Student: How can an antibody grip a site that mixes opposite charges with small nonpolar patches? Here lysines, glutamates, cysteines and a leucine lie close together on a bacterial protein of the ribosomal L7Ae family.

The target is: MSKGKHIPLRTCIGCGEKKPKRELLRIVRTEDNSISYDPKGKASGRGTYICPKKECLELAIKKKAFSYALKCEISRESLERLKEELEKEITRRGEMVV

The starting antibody Fv is: VH: QVQLVQSGAEVKKPGASVKVSCKASGYTFTSSKINWMRQAPGQGLEWMGWINTGSDDTTYADKFQGRVTFTLDTSISTAYMELSRLRSDDTAVYYCARDNRSPRYPFLVKWGQGTLVTVSS VL: DVVMTQSPLSLPVTLGQPASISCRSSQSLVGIDGIDFLHWYLQKPGQSPQLLIYLEDLRAWGVPDRFSGSGSGTDFTLKISRVEAEDVGVYYCMQTVGDKYTFGQGTKLEIK

Folding the sequences together gives this model.
């Protein structure tokens, strides 16, 4: 038995890499089918994850990965709002493309 | 900040070998490939190959197969390119570049400053 | 090998005007997830190349939005909506769909 602790891993839907859940940004579809960033990671609803990197966000958008992972159509307006939220958080964490 | 710093300019005679170093900093060296390119004076970019810094696996462009060798010293985060049996048409600026950290989506993210190798008799 | 062909090879442009550079590949560049593995680099005079556009249309960090990429499969275009003096240099397309990468010949952009 390794350390006796489960480390929950999730896949970034942008780059496809698996990382500890706490290192990722969670996006959730709520019961009214709205899509938003979940800063506390506790919002009810279907969730998906990306790395806190602009490249992973841009990749996820290009791949239409949010719609696929959240199993809903996402309006252009909702996607732009989500992108703005996530870009703000990426900037706040200081995670930049190198 | 990611940086790739290459060794200084070299002057070689035909038939000699040259070894160019590329020291990486600001990221986990073993997490991505290092690519090597060259550019003859006034000419375009030419891809020479890559080395996977985690596995030592290499791929060489056909033109350089048998003359070029890529090696690593991971203890100092440095990649090397050695080109043997030099000819005057090997005169070029040689570049290293870091591949994207996600191996599923390869593209060259950051380039070294270049190393001029001059081959003259 | 995948052959990458750029046109034009020389592109004189008036400041403030648009510019367009074409890149055609000998094989499809579509890779995983239906994404084109075609990238654009700029080499300014006396400098190393720098990434402009990756995966067909994604701008690298810090690249202004007057640069845009488009295309699919074998035909790709880089556009500059309004050329500035700092845009002078040689533009290269590059493919990474296979394990052996290839560059286009380059397009030299100059202010006339």
């Amino acid at each position: 038995m390794s350390k006796g602790k489960h480390i929950p891993l999730r896949t970034c839907i942008g780059c496809g890499e698996k990382k500890p859940k706490r290192e990722l940004l969670r996006i959730v579809r709520t019961e009214d089918n709205s899509i938003s960033y979940d800063p506390k990671g506790k919002a009810s609803g279907r969730g998906t994850y990306i790395c806190p990197k602009k490249e992973c966000l841009e990749l996820a958008i290009k791949k239409k990965a949010f719609s696929y992972a959240l199993k809903c159509e996402i309006s252009r307006e909702s996607l732009e709002r989500l992108k703005e939220e996530l870009e703000k958080e990426i900037t706040r964490r200081g995670e930049m493309v190198v | 900040q990611v940086q790739l710093v290459q060794s200084g300019a070299e002057v070689k005679k035909p038939g000699a070998s040259v070894k160019v170093s590329c020291k990486a900093s600001g990221y986990t060296f073993t997490s991505s490939k290092i690519n090597w390119m060259r550019q003859a004076p006034g000419q375009g970019l030419e891809w020479m190959g890559w080395i996977n810094t985690g596995s030592d696996d290499t791929t060489y462009a056909d033109k350089f197969q048998g003359r070029v060798t890529f090696t690593l010293d991971t203890s100092i985060s440095t990649a090397y390119m050695e080109l043997s049996r030099l000819r005057s048409d090997d005169t070029a600026v040689y570049y290293c570049a870091r591949d994207n950290r996600s191996p599923r989506y390869p593209f060259l993210v950051k380039w070294g400053q270049g190393t001029l190798v001059t081959v003259s008799s | 090998d995948v052959v990458m062909t750029q046109s034009p090879l020389s592109l004189p442009v008036t400041l403030g005007q648009p510019a367009s550079i074409s890149c055609r590949s000998s094989q499809s560049l579509v890779g995983i997830d239906g994404i084109d593995f075609l990238h654009w680099y700029l080499q300014k005079p006396g400098q190393s190349p720098q990434l402009l556009i990756y995966l067909e249309d994604l701008r690298a960090w810090g690249v202004p939005d007057r640069f845009s990429g488009s295309g699919s499969g074998t035909d790709f275009t880089l556009k500059i909506s309004r050329v500035e003096a700092e845009d002078v240099g040689v533009y290269y397309c590059m493919q990474t769909v296979g394990d052996k990468y290839t560059f286009g010949q380059g397009t030299k952009l100059e202010i006339k």

Tutor: It has to repay the cost of stripping water from any charges it covers. All structures and binding effects here are computed rather than measured. Numbering is sequential along each chain, and each variant is compared with the reference, the best design so far.

Student: Heavy-chain S32 has no stable partner, heavy-chain R101 sits near target K53, and light-chain L58 rests against target E58 and K62. Does heavy-chain S32Y/R101G with light-chain L58I retain less affinity than the start?

Tutor: No, it is predicted to hold more, and becomes the reference. Isoleucine keeps leucine's partners, while heavy-chain N100 gains a hydrogen bond to target K53 and heavy-chain R104 engages target G16 and E17. Removing repulsion between arginine and lysine may help, though the changes come together.

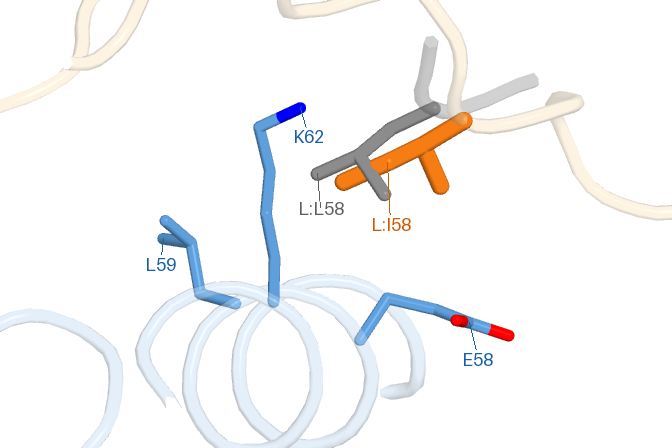
Light-chain L58I beside target E58, L59 and K62, with the old side chain gray, the new orange and the target blue. Throughout, dashed lines are the polar contacts of just the one model drawn; the discussion ignores those that don't recur across predictions.

Student: Heavy-chain Y105, in CDR-H3, covers target C15 and L59 and hydrogen-bonds to K63. Would Y105D strengthen the grip?

Tutor: No, the predicted grip weakens greatly, and no reliable arrangement emerges. A small, charged aspartate probably cannot cover that nonpolar patch.

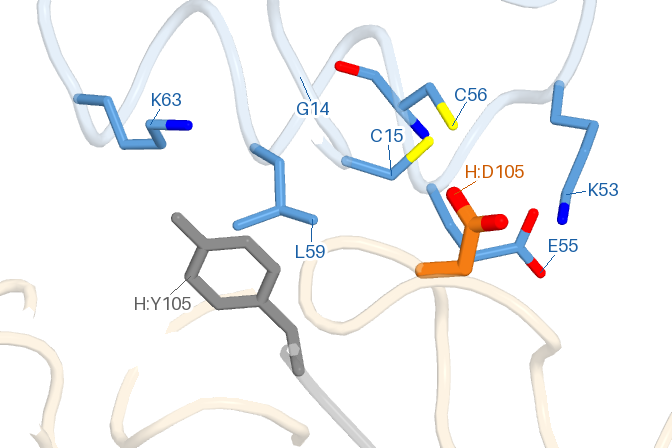
Heavy-chain Y105D overlaid on the earlier pose, near target C15, L59 and K63.

Student: Heavy-chain Y32, in CDR-H1, only grazes target K53. Does Y32E make a better or a worse binder?

Tutor: Neither; the prediction stays comparable. Glutamate finds no lasting partner, so an opposite charge nearby seems insufficient.

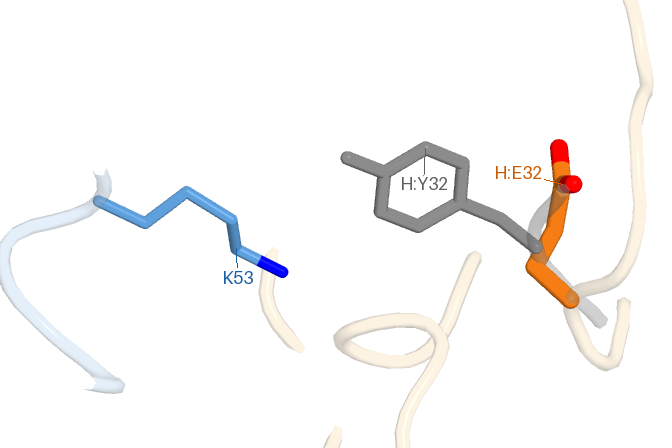
Heavy-chain Y32E beside target K53.

Student: Heavy-chain R104 hydrogen-bonds to the target backbone at C15 and G16 and forms a salt bridge with E17. Does R104V bring stronger binding?

Tutor: No, computed binding weakens sharply, leaving the placement uncertain. Valine has neither the charge nor the side-chain donors that this strand apparently calls for.

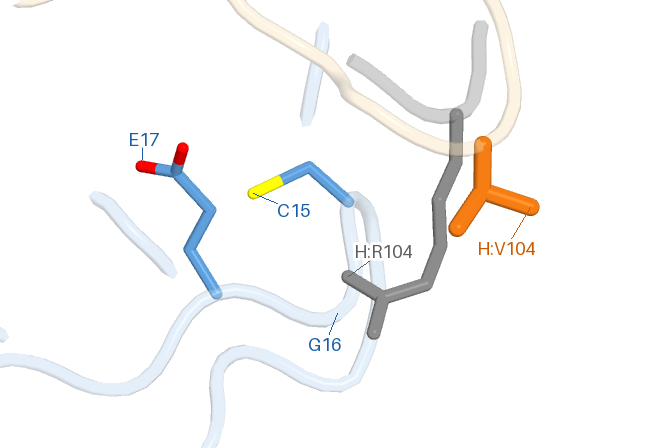
Heavy-chain R104V beside target C15, G16 and E17.

Student: Light-chain D33 pairs with target K63, light-chain I35 lies against target K62 and K63, and light-chain W61 has no firm contact. How does D33Y/I35K/W61Q affect the bound state?

Tutor: The modelled bound state is strongly destabilised, with no dependable geometry. Losing an acid and adding a lysine beside two target lysines plausibly causes repulsion, but no change is isolated.

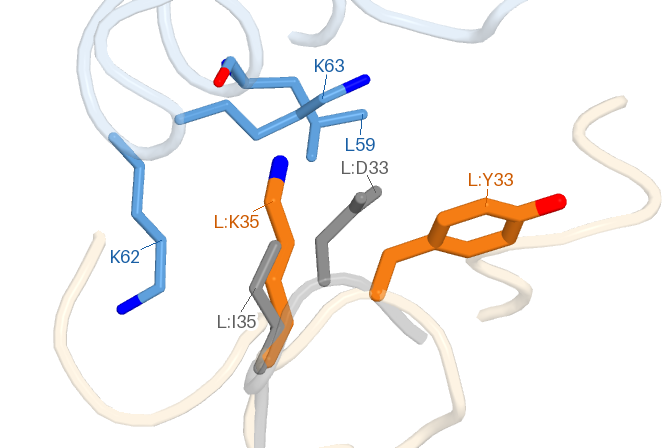
Light-chain D33Y/I35K overlaid on the earlier pose, near target L59, K62 and K63.

Student: Heavy-chain Y32S returns the tyrosine brushing target K53 to serine. Does that leave binding intact?

Tutor: Yes, predicted binding is essentially untouched, though serine makes no lasting contact. The earlier gain therefore probably comes from heavy-chain R101G, light-chain L58I or both. The reference keeps tyrosine.

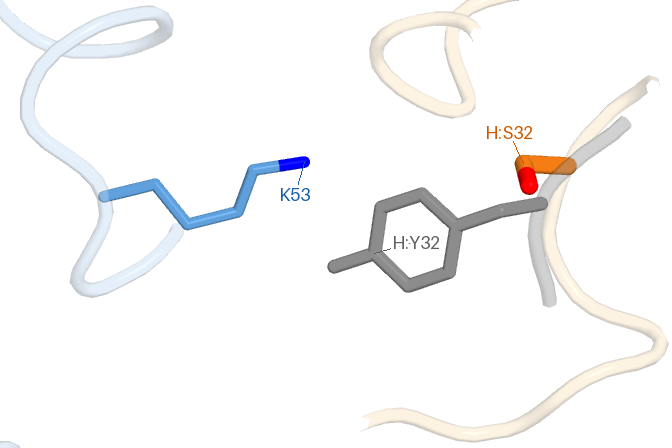
Heavy-chain Y32S beside target K53.

Student: Light-chain Y54 touches target E55, light-chain L55 meets target L59 and K62, and light-chain E56 pairs with that lysine. Does Y54N/L55W/E56A retain less affinity?

Tutor: Yes, it is predicted to retain far less. Tryptophan reaches target E55 and L59, but asparagine and alanine lose contact and the antibody shifts. Added bulk, lost packing and the missing salt bridge could all contribute.

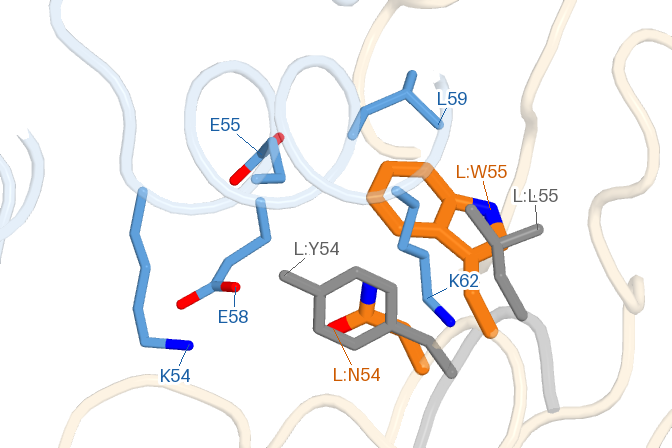
Light-chain Y54N/L55W beside target E55, L59 and K62.

Student: Would light-chain L55K alone strengthen the grip? That leucine rests on target L59 and makes a backbone hydrogen bond with K62.

Tutor: No, the modelled grip is much weaker, with no convincing pose. Lysine likely suits neither the nonpolar neighbour nor the positive one.

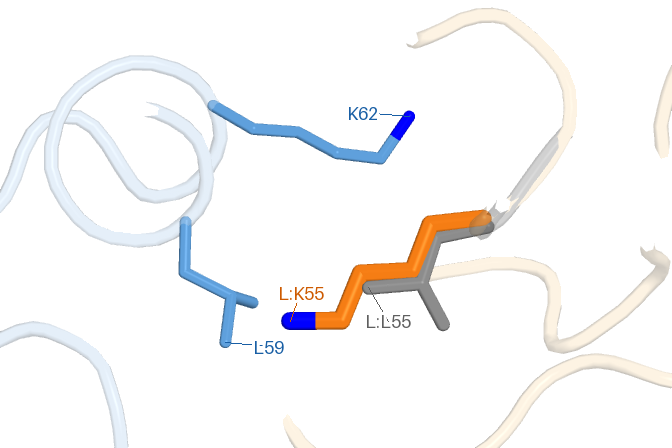
Light-chain L55K overlaid on the earlier pose, near target L59 and K62.

Student: Heavy-chain S102 just skims target C15. Does S102D make a better or a worse binder?

Tutor: A far worse one in the prediction, which cannot place it reliably. Burying a charge against the cysteine may be too costly.

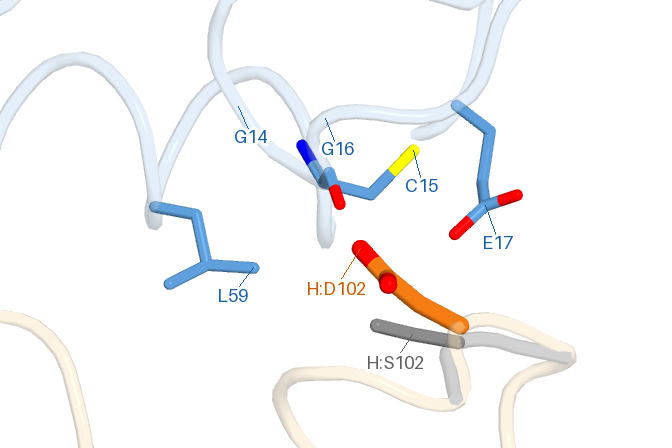
Heavy-chain S102D overlaid on the earlier pose, near target C15, E17 and L59.

Student: Heavy-chain Y32 grazes target K53, heavy-chain Y105 meets target C15, L59 and K63, and light-chain W61 lacks a steady partner. Does heavy-chain Y32R/Y105H with light-chain W61R bring stronger binding?

Tutor: No; computed binding roughly matches the reference. Neither arginine engages, and histidine covers target C15 and L59 without bonding to K63. The ring may matter more than that bond, although a new hydrogen bond from heavy-chain N100 to target E55 could compensate.

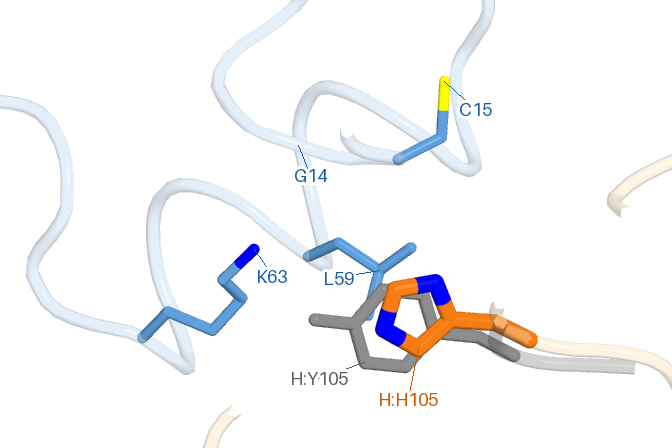
Heavy-chain Y105H beside target C15, L59 and K63.

Student: How does heavy-chain Y105I, replacing the same ring over target C15 and L59, affect the bound state?

Tutor: It is predicted to be destabilised. Isoleucine keeps only target L59, and heavy-chain R104 loses its bonds to target G16 and E17. A flat ring seems to supply a fit that hydrophobicity alone cannot.

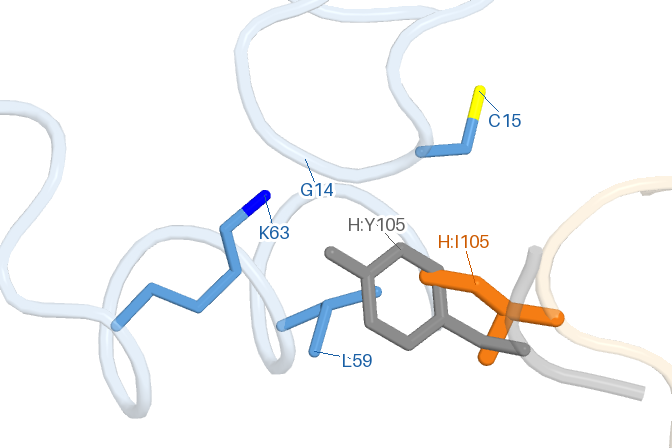
Heavy-chain Y105I beside target C15, L59 and K63.

Student: Heavy-chain N100 makes a backbone hydrogen bond with target K53. Does N100D leave binding intact?

Tutor: No, it severely impairs predicted binding. Aspartate hardly reaches the lysine despite their opposite charges, and the bond disappears. The contacts do not fully explain so large a loss.

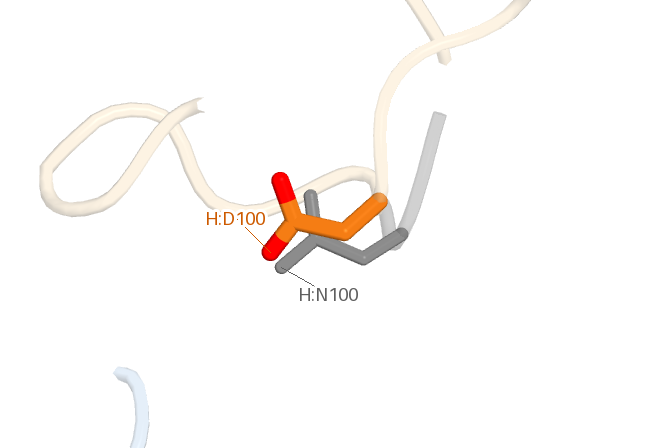
Heavy-chain N100D, with no target residue close enough to draw.

Student: Heavy-chain V109, in CDR-H3, scarcely meets target E55. Does V109I retain less affinity?

Tutor: No, it is expected to hold more, and is carried forward. Isoleucine settles against target E55 and V97, its extra carbon presumably closing a gap.

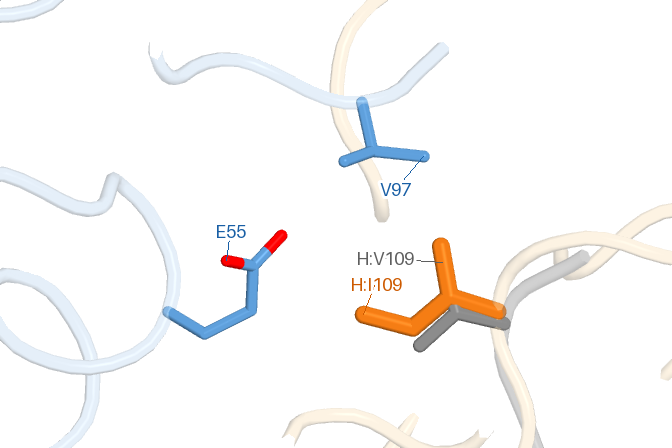
Heavy-chain V109I beside target E55 and V97.

Student: Would heavy-chain S102L, replacing the serine that skims target C15, strengthen the grip?

Tutor: Yes, it strengthens modelled binding and joins the reference. Leucine nestles against target C15, K53 and C56. Given the aspartate result, this spot appears to prefer nonpolar bulk.

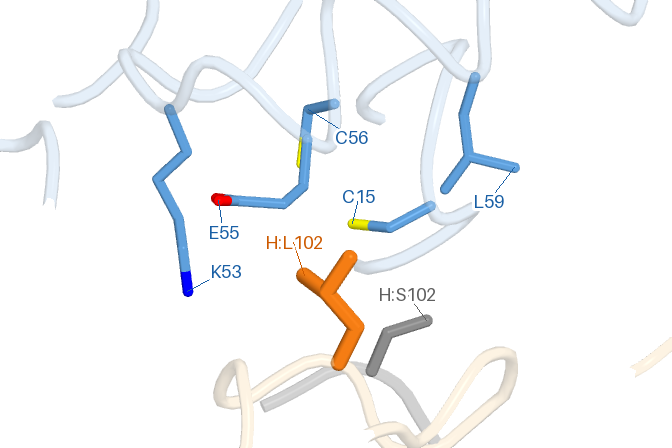
Heavy-chain S102L beside target C15, K53 and C56.

Student: Light-chain I58, in CDR-L2, lies against E58 and K62 on the target helix. Does I58N make a better or a worse binder?

Tutor: A much worse binder, by prediction. Asparagine only brushes those residues, and some heavy-chain packing is lost too. Glutamate and lysine have hydrocarbon stems, which probably favour a nonpolar neighbour here.

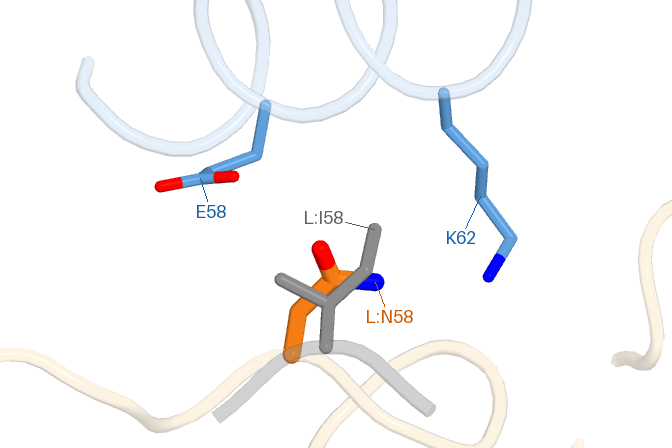
Light-chain I58N beside target E58 and K62.

Student: Heavy-chain Y32 grazes target K53 and E95, heavy-chain R98 brushes target V97, and light-chain D57 pairs with target K62. Does heavy-chain Y32R/R98Y with light-chain D57L bring stronger binding?

Tutor: No, computed binding weakens greatly. The new arginine sits near positive K53 on the target, the new tyrosine finds no partner, and leucine forfeits the salt bridge. That arginine is tolerated in an earlier combination, so the other changes are likelier causes.

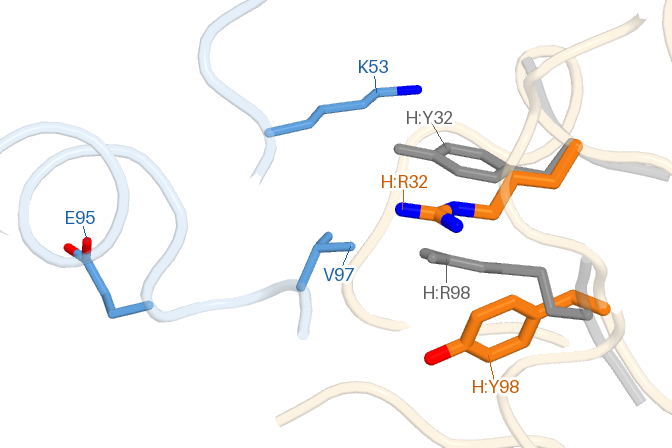
Heavy-chain Y32R/R98Y beside target K53, E95 and V97.

Student: Heavy-chain I109 rests against target E55 and V97. How would you characterise the impact of I109K?

Tutor: The predicted bound state is stabilised, and this becomes the reference. Lysine lies along target E55 and V98, forming a salt bridge with the former and a hydrogen bond to the latter's backbone. Its stem apparently preserves packing while its tip adds polar bonds.

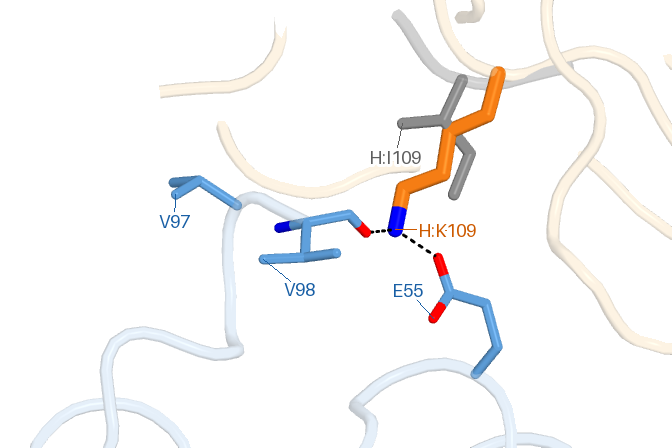
Heavy-chain I109K beside target E55, V97 and V98.

Student: Light-chain D33 both touches target K63 and pairs with its charge. Does D33F leave binding intact?

Tutor: No, it impairs predicted binding. Phenylalanine still touches the lysine but cannot form the salt bridge, suggesting that the charge matters.

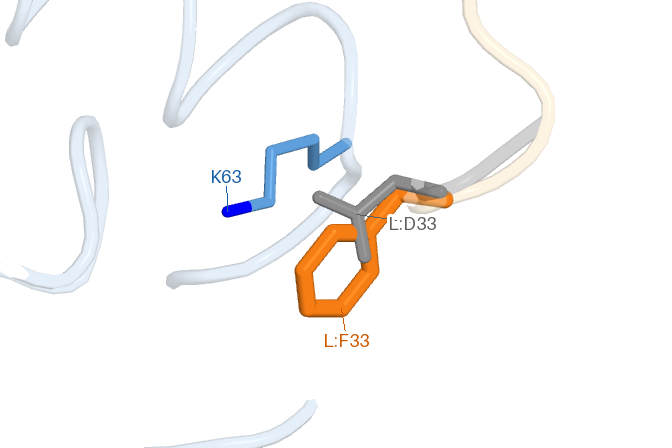
Light-chain D33F beside target K63.

Student: Which design ranks best overall?

Tutor: The one carrying heavy-chain S32Y/R101G/S102L/V109K and light-chain L58I, which is predicted to bind far better than the start.

Its sequence is: VH: QVQLVQSGAEVKKPGASVKVSCKASGYTFTSYKINWMRQAPGQGLEWMGWINTGSDDTTYADKFQGRVTFTLDTSISTAYMELSRLRSDDTAVYYCARDNGLPRYPFLKKWGQGTLVTVSS VL: DVVMTQSPLSLPVTLGQPASISCRSSQSLVGIDGIDFLHWYLQKPGQSPQLLIYLEDIRAWGVPDRFSGSGSGTDFTLKISRVEAEDVGVYYCMQTVGDKYTFGQGTKLEIK

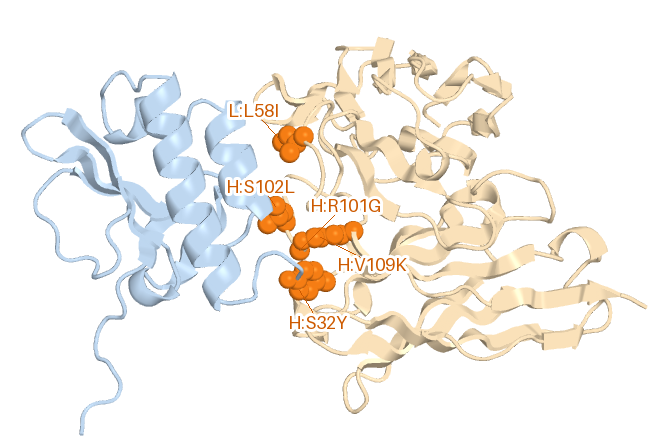
The whole final complex, target pale blue and binder pale orange, with side chains that differ from the start as orange spheres.

Student: So what does this target want from a binder?

Tutor: On the heavy-chain side, the predictions favour a CDR-H3 with leucine at 102 against target C15 and C56, a ring at 105 over target C15 and L59, and asparagine at 100. They also favour arginine at 104 for target G16 and E17, and lysine at 109 for target E55 and V98. Heavy-chain position 32 seems permissive.

On the light-chain side, they favour nonpolar residues at 55 and 58 against the target helix, and an acid at 33 facing target K63. Light-chain acids at 56 and 57 pair with target K62, though their support comes only from combined changes.

They disfavour adding charge against the nonpolar patches, giving up salt bridges, and assuming that an acid helps merely because a lysine is near.